Student: The target is large ribosomal subunit protein uL29c from Bacillariophyta: MSLPQFTDILSLSNVEISKAIIETETKLFNLRFKKATRQNLKSHEIKYAKRELAHLKTLLTLRLENAEQPE

The starting antibody Fv, with heavy (HC) and light (LC) chains each numbered sequentially, is: VH: QVQLVQSGAEVKKPGASVKVSCKASGYSVRKSQISWVRQAPGQGIEWMGWIISILDTTNYAQKVQGRVTMTTDRSTSTAYMDLRSLRSDDTAVYYCARQKVLGVDDDSGDSALDVWGQGTTVTVSS VL: DVVMTQSPLSLPVTLGQPASISCRSSQSLKYLSFPIGLNWFQQRPGQSPRRLIYKVSNRASGVPDRFSGSGSGTDFTLKISRVEAEDVGFYYCMQHVENPWTFGGGTKVEIK

In silico complex, binder last:
Amino acid sequence: MSLPQFTDILSLSNVEISKAIIETETKLFNLRFKKATRQNLKSHEIKYAKRELAHLKTLLTLRLENAEQPE
Amino acid sequence: QVQLVQSGAEVKKPGASVKVSCKASGYSVRKSQISWVRQAPGQGIEWMGWIISILDTTNYAQKVQGRVTMTTDRSTSTAYMDLRSLRSDDTAVYYCARQKVLGVDDDSGDSALDVWGQGTTVTVSS
Amino acid sequence: DVVMTQSPLSLPVTLGQPASISCRSSQSLKYLSFPIGLNWFQQRPGQSPRRLIYKVSNRASGVPDRFSGSGSGTDFTLKISRVEAEDVGFYYCMQHVENPWTFGGGTKVEIK
């Protein structure tokens, strides 16, 4: 599993980004639940999920801000 | 209608440099990822890299790393690909193509390489 | 790097008959639940490539419905239901799920 890159998500539509945010939040919740219940967890999985979520939110914000600014 | 118009054909000697331009109209280069690919005579398509103007970020193919620089000029809505230390195996048709970064429809599909330039022939010969 | 392997490399076809082009990736072309990483391009003789199919199975604007894409995971297919003379040229699959973006080696479609 490789470190998530910001450019991995550029092909997503805004609807797909919104769904991906929900999916990644669910993934992060499940990882935190595994940690809290002492299930097996690779140490980098939570860090990588946080990074994915940050990328998705940043891209959506950029796209929404650009829609409010004429070019 | 969205267009990418590239600069004209170039003939260069080994060791020289070439700078190919790619002017976007109908859609801003600022809102785009611009990818550069090339196609040597009788060969398939080789990815060279991309530039994302709004993020000021580039990614170059390993084979050309260190010899290529990709830039944009937002004021003219133009992307540039500068390839240095030319060799005969750099002879190819060079294409720019875009992907939208901004202004993507809420539920429409992917725009990766949805618009291509007409190509720029670069010939490197002694 | 994700390796994209196309077959066949050359595909002679009789006018009006179907054609099928295969593309295999060295890794799954999926992000989360989204099958988003596979495009098909056509390059007619002397022309720039144009996009035919995006996200595995969606036709780009202006592409005739005789073109269809399918597949999942690592195995993908482009089909032309009835080949026409204008379909001569090269066809490429491409992945853009991860950098570097990679193309298949191409398939030459020609009328026999």

Tutor: All structures and binding outcomes here are predictions, with no measurements behind them.

Student: The first mutant combines HC K31Y, HC D105S, HC D106Y and LC L32R. What do the original residues touch, and how does it fare?

Tutor: On the target, HC K31 touches E71, HC D105 grazes S13 and N14, HC D106 hydrogen-bonds to S13, N14 and V15, and LC L32 rests against A20 and E23. The mutant ranks worse than the start. It has no reliable pose, so contacts cannot explain why.

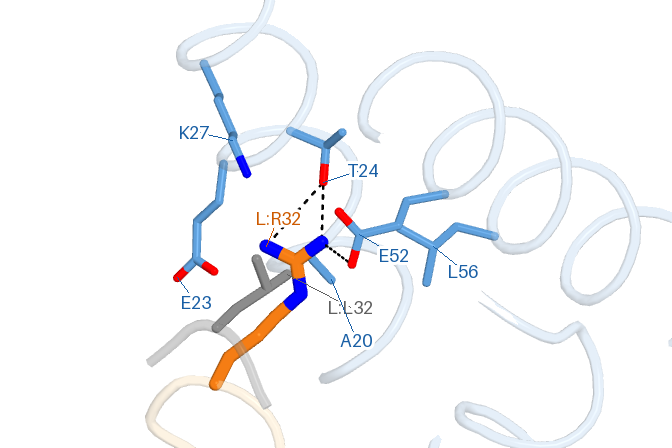
LC L32R near target A20 and E23, with the old side chain gray, the new one orange and target residues blue. The close-ups each come from a single predicted structure, whose polar contacts are dashed; the discussion ignores those that don't recur across predictions.

Student: What about HC K31L and HC D106Q, with LC H96E and LC V97N, where the old residues graze target S11 and D8?

Tutor: The predicted effect is strongly negative, again without a dependable pose. Both mutants replace HC D106, so its bond to target N14 may matter, but neither isolates it.

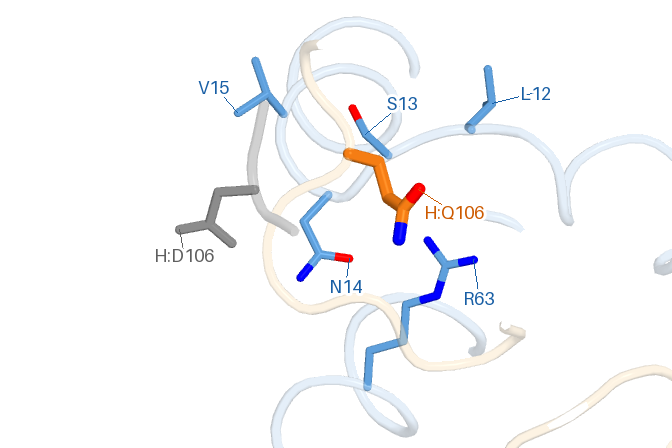
HC D106Q, laid onto the earlier design's pose, near target S13, N14 and V15.

Student: HC Q99 bonds to the backbone of target L10, and LC F34 lies against target L12, E16, K19 and A20. What do HC Q99R and LC F34Y do?

Tutor: They rank far better, making this the current lead. HC R99 still touches target L10, while LC Y34 contacts target I9 and L12 and hydrogen-bonds to E52. LC Y31 also gains a bond to target D8. Pairing tyrosine hydroxyls with carboxylates plausibly helps, though either mutation could drive the gain.

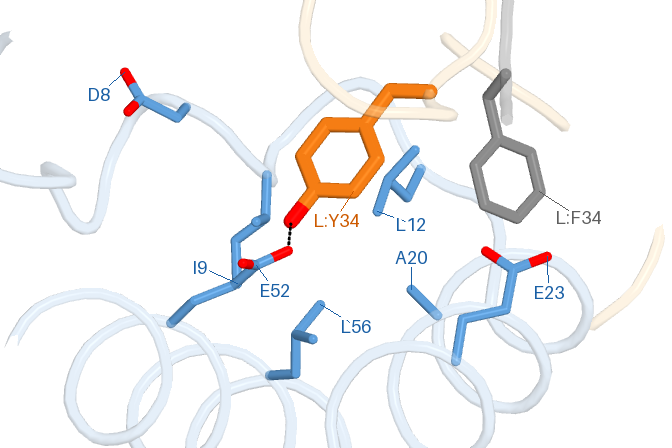
LC F34Y near target I9, L12 and E52.

Student: From that lead, how about HC R99Q, HC V104T, HC D110E and LC Y31F?

Tutor: Besides those L10 and D8 contacts, this involves HC V104, which touches target R63 and bonds through its backbone to N14, and HC D110, which touches target S11. The mutant is much less likely to bind, by the model. Its pose is too uncertain to reveal a cause.

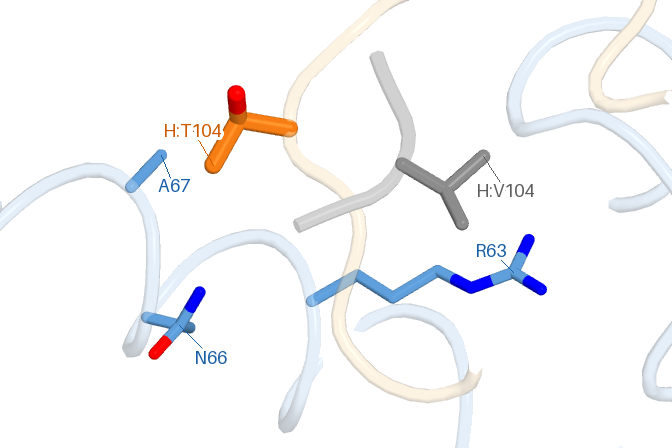
HC V104T near target R63, N66 and A67.

Student: LC Y34 reaches target I9, L12 and E52, and LC P35 touches target E16. What happens with LC Y34A and LC P35D?

Tutor: That is computed to be very unfavorable. Neither new residue keeps a steady contact, and LC S33 loses a bond to target E23. Alanine probably leaves the hydrophobic patch uncovered, while aspartate may loosen the loop or repel nearby glutamates.

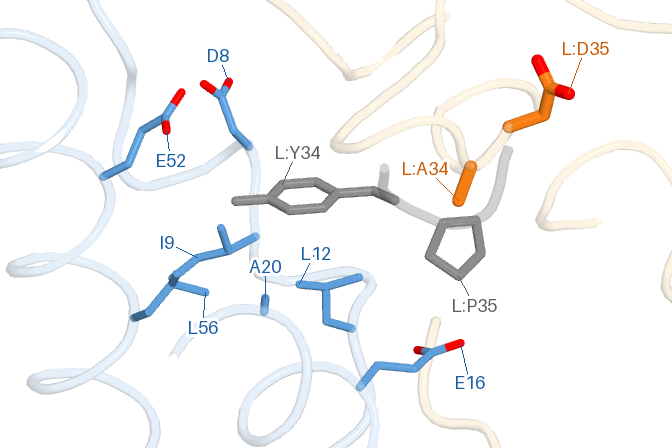
LC Y34A and LC P35D near target L12, E16 and E52.

Student: And HC G109F, where glycine skims target S13, with LC P35T beside target E16?

Tutor: It ranks far worse. The new ring only brushes target S11, threonine loses the proline's contact, and LC Y34 leaves target I9. Both replacements of LC P35 fit a role in shaping the loop, although neither comes alone.

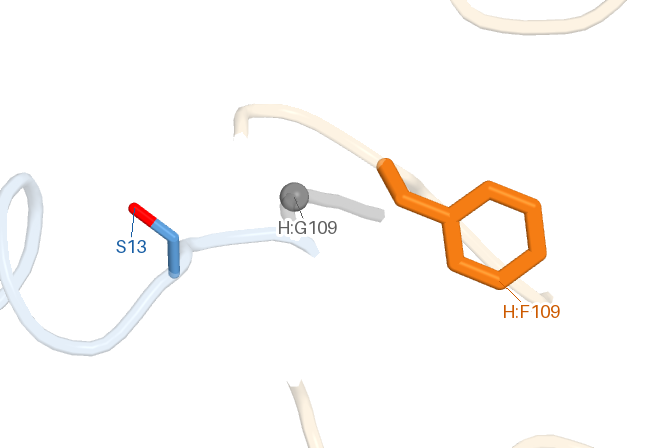
HC G109F near target S13.

Student: HC V101 touches target L10 and bonds through its backbone to R63. What if HC V101T accompanies LC Y34F, at the tyrosine bonded to target E52?

Tutor: The predicted effect is large and negative. HC T101 keeps the backbone bond but loses target L10. LC F34 returns to its original patch without the E52 bond, and HC L102 comes off target R63. Both nonpolar and polar losses may contribute.

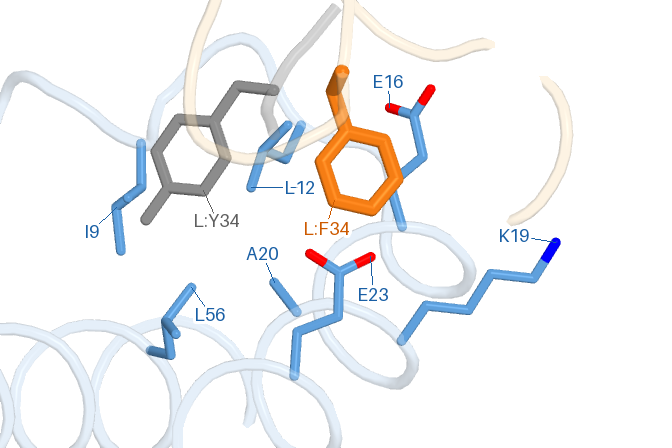
LC Y34F near target L12, E16, K19 and A20.

Student: How does HC R99K fare with HC V104F, HC D105L and LC Y31S?

Tutor: The old residues meet target L10, R63, N14 (faintly) and D8, respectively. By the model, binding becomes far less likely. No trustworthy pose emerges, so the responsible mutation is unknown.

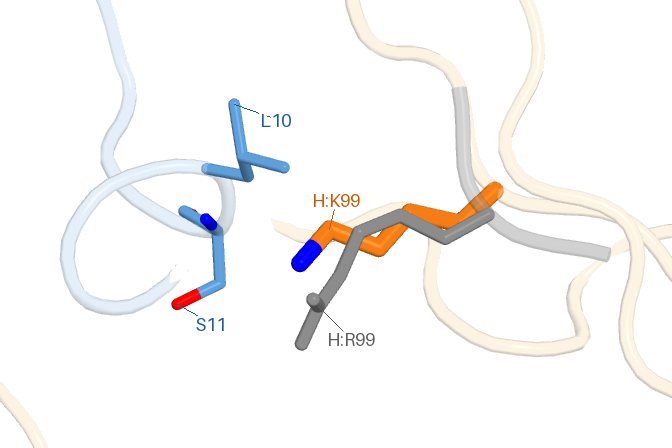
HC R99K near target L10 and S11.

Student: What about HC Q33M, HC I52N, HC G103Y and LC K55Y?

Tutor: The original HC residues only skim target T7, L10 and N66, but LC K55 forms a salt bridge with target E16 and bonds to the S11 backbone. This mutant ranks much worse. Losing the charge pair is a plausible cause, with no reliable pose to support it.

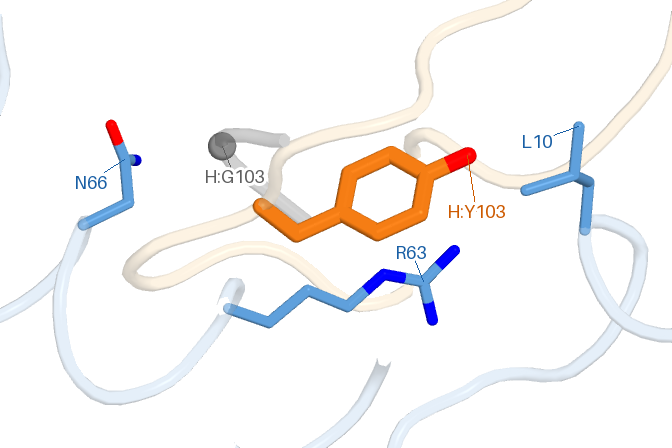
HC G103Y, laid onto the earlier design's pose, near target L10, R63 and N66.

Student: Suppose only HC R99Q and LC Y31F are made, at the contacts with target L10 and D8?

Tutor: The pair is computed to be unfavorable. HC Q99 shifts to target S11, and LC F31 touches target D8 without a hydrogen bond. LC Y34 is still present, which suggests that the arginine, the LC Y31 hydroxyl or both matter too.

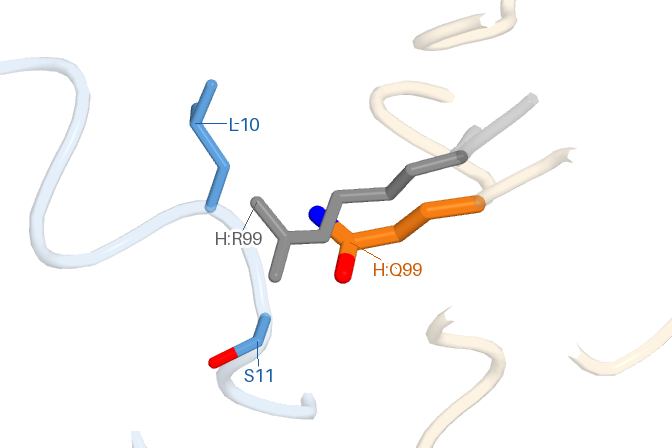
HC R99Q near target L10 and S11.

Student: And LC Y31F with LC Y34F, at the tyrosines bonded to target D8 and E52?

Tutor: That ranks worse. Both rings still lie on the target, LC F31 against D8, I9, L12 and E52, and LC F34 against L12, E16 and A20. Only hydroxyls are removed, so at least one seems useful on this acidic surface.

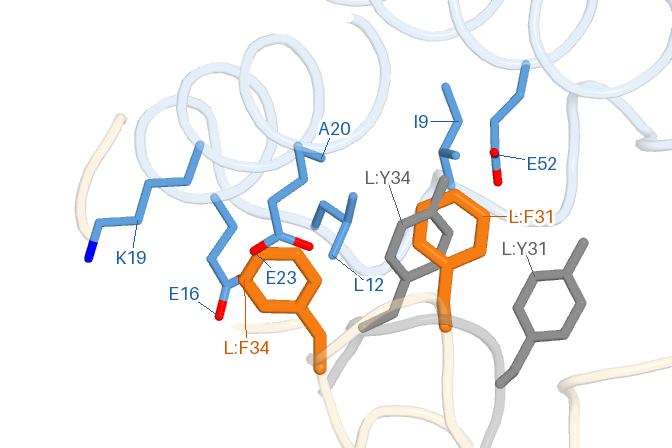
LC Y34F and LC Y31F near target I9, L12 and E52.

Student: What of HC V104T and HC D110Y, where valine meets target N14 and R63 and aspartate meets S11?

Tutor: The predicted effect is positive, and both enter the current lead. HC T104 merely brushes target A67, but HC Y110 spans target S11, S13 and R63, and HC R99 gains a bond to S11. The larger side chain's reach may explain the gain, though it is not isolated. HC D107 now touches target S13, close to the like-charged E16.

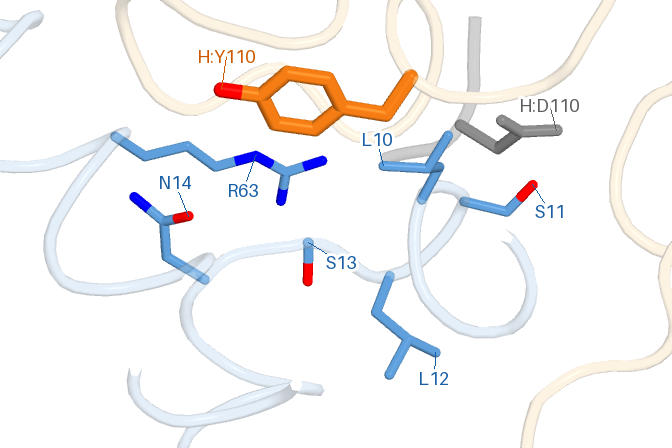
HC D110Y near target S11, S13 and R63.

Student: From there, what do HC R99Q, HC G103D, HC Y110E and LC Y34F do?

Tutor: HC G103 grazes target R63 and N66, while the others hold target L10, S11, S13, R63 and the patch around E52. The combination is computed to be highly unfavorable. Its placement is unresolved, leaving no new contacts to interpret.

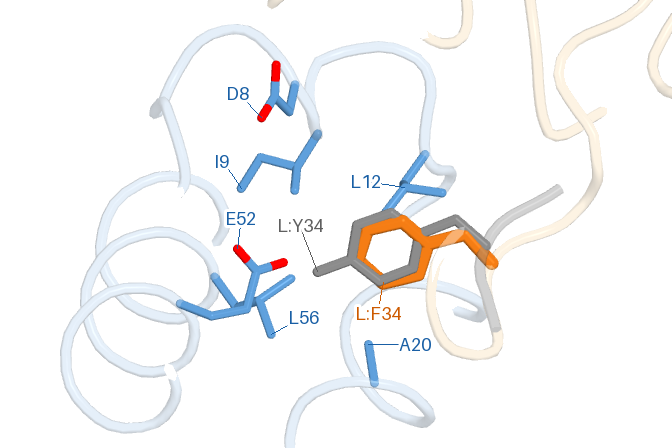
LC Y34F near target I9, L12 and E52.

Student: How about HC G103A and HC Y110I, at those same positions beside target R63?

Tutor: The ranking is about level, so the current lead stays. HC A103 makes a backbone bond to target R63, and HC I110 keeps target S11 and R63 but loses S13. Bulk without a ring may suffice there, unless alanine offsets a loss.

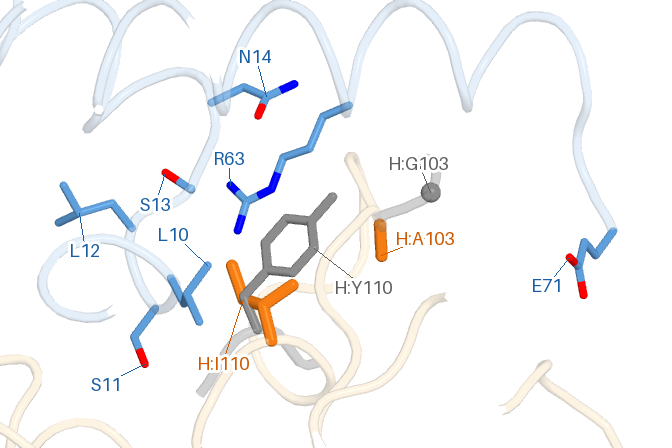
HC Y110I and HC G103A near target S11, S13 and R63.

Student: What happens with HC R30Y, HC L55F, HC D107S and LC Y34F?

Tutor: HC R30 has no steady contact, HC L55 touches target F6, HC D107 sits by target S13 and E16, and LC Y34 bonds to target E52. This mutant is more likely to bind, by the model, and becomes the current lead.

HC Y30 still lacks a steady partner, HC F55 reaches both target F6 and L62, and HC S107 removes the negative charge near target E16. LC F34 covers target L12, E16, K19, A20 and E23, while LC Y31 trades its bond to target D8 for one to E52. That handover may explain why phenylalanine is tolerated here. Wider packing and less repulsion could both help.

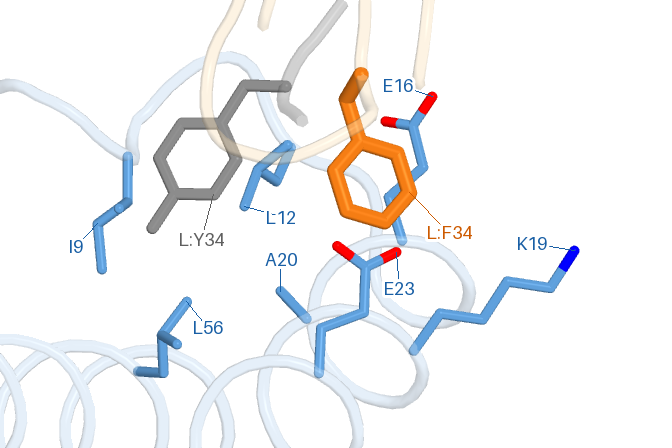
LC Y34F near target L12, E16, K19, A20 and E23.

Student: HC L102 lies against target L62, R63 and N66, and HC Y110 against target S11, S13 and R63. What about HC L102P with HC Y110F?

Tutor: It ranks far worse. HC F110 keeps the same partners, while HC P102 loses target R63. That modest change hardly explains the size of the drop. Proline may strain the loop, or the missing hydroxyl may matter.

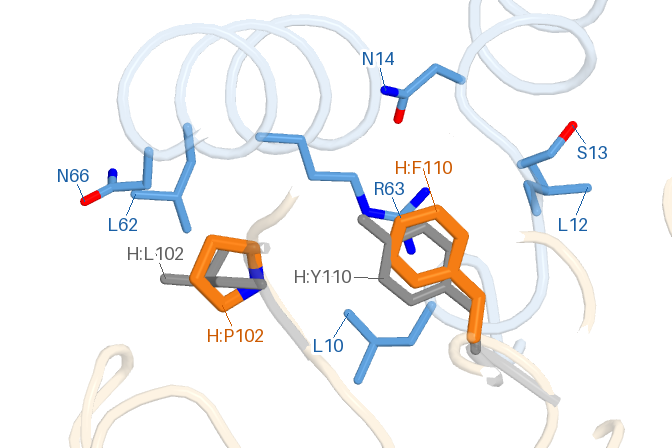
HC Y110F and HC L102P near target S13, L62, R63 and N66.

Student: And HC I52M, HC S107T, LC L32H and LC F34H?

Tutor: HC I52 skims target T7 and L10, and HC S107 skims target S11, S13 and E16, while both LC residues cover the target helix around A20 and E23. The predicted effect is negative. HC M52 settles against target L10 and LC H32 bonds to target E23 and E52, but LC H34 retains only target L12 and E16, and LC S33 loses its bonds to E23. The new polar contacts apparently do not repay those losses.

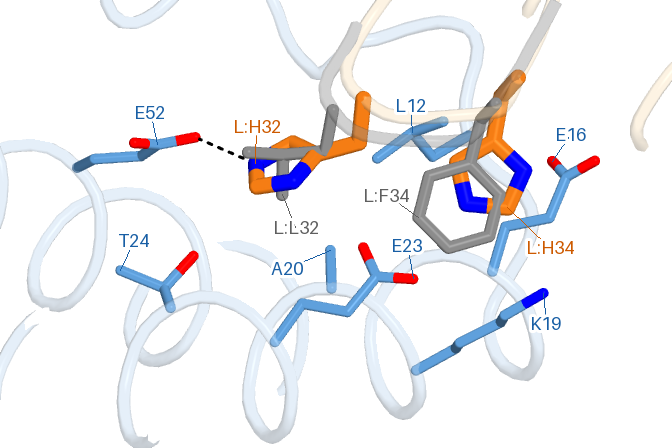
LC F34H and LC L32H near target L12, E16, E23 and E52.

Student: Which design is best overall?

Tutor: The current lead, which ranks far better than the start and has a confidently predicted interface. It carries HC R30Y, HC L55F, HC Q99R, HC V104T, HC D107S and HC D110Y, with LC back at its starting sequence: VH: QVQLVQSGAEVKKPGASVKVSCKASGYSVYKSQISWVRQAPGQGIEWMGWIISIFDTTNYAQKVQGRVTMTTDRSTSTAYMDLRSLRSDDTAVYYCARRKVLGTDDSSGYSALDVWGQGTTVTVSS VL: DVVMTQSPLSLPVTLGQPASISCRSSQSLKYLSFPIGLNWFQQRPGQSPRRLIYKVSNRASGVPDRFSGSGSGTDFTLKISRVEAEDVGFYYCMQHVENPWTFGGGTKVEIK

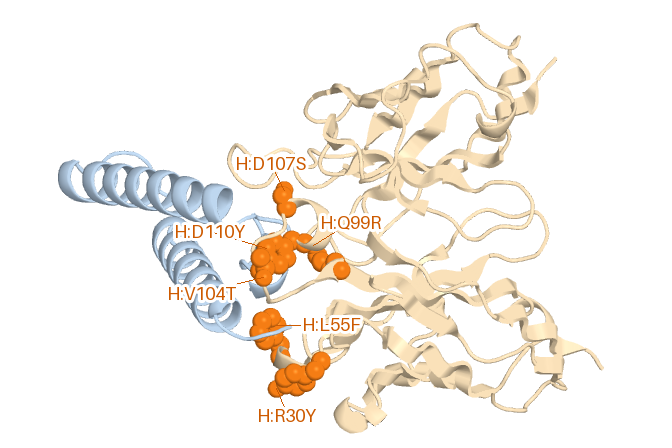
The whole final complex, with the target pale blue, the binder pale orange and side chains that differ from the start as orange spheres.

Student: So what does this target want from a binder?

Tutor: The predictions favor LC Y31, LC L32 and LC F34 laying aromatic and aliphatic side chains over target I9, L12 and A20. The surrounding glutamates take polar partners: a tyrosine at LC 31 or LC 34 for E52, LC S33 for E23, and the positive LC K55 for E16.

On the other chain, they favor the rings of HC W50 and HC F55 against target T7, F6 and L62, with HC R99 bonding to target S11. Around target R63 they favor the nonpolar HC V101 and HC L102 and a bulky residue at HC 110.

They disfavor mutants that remove the hydroxyls at both LC 31 and LC 34, put alanine or histidine at LC 34, replace LC P35 or HC D106, or put proline at HC 102. An acid near target E16 may also be best avoided. Every mutant carries several mutations, so each single-position preference remains an inference.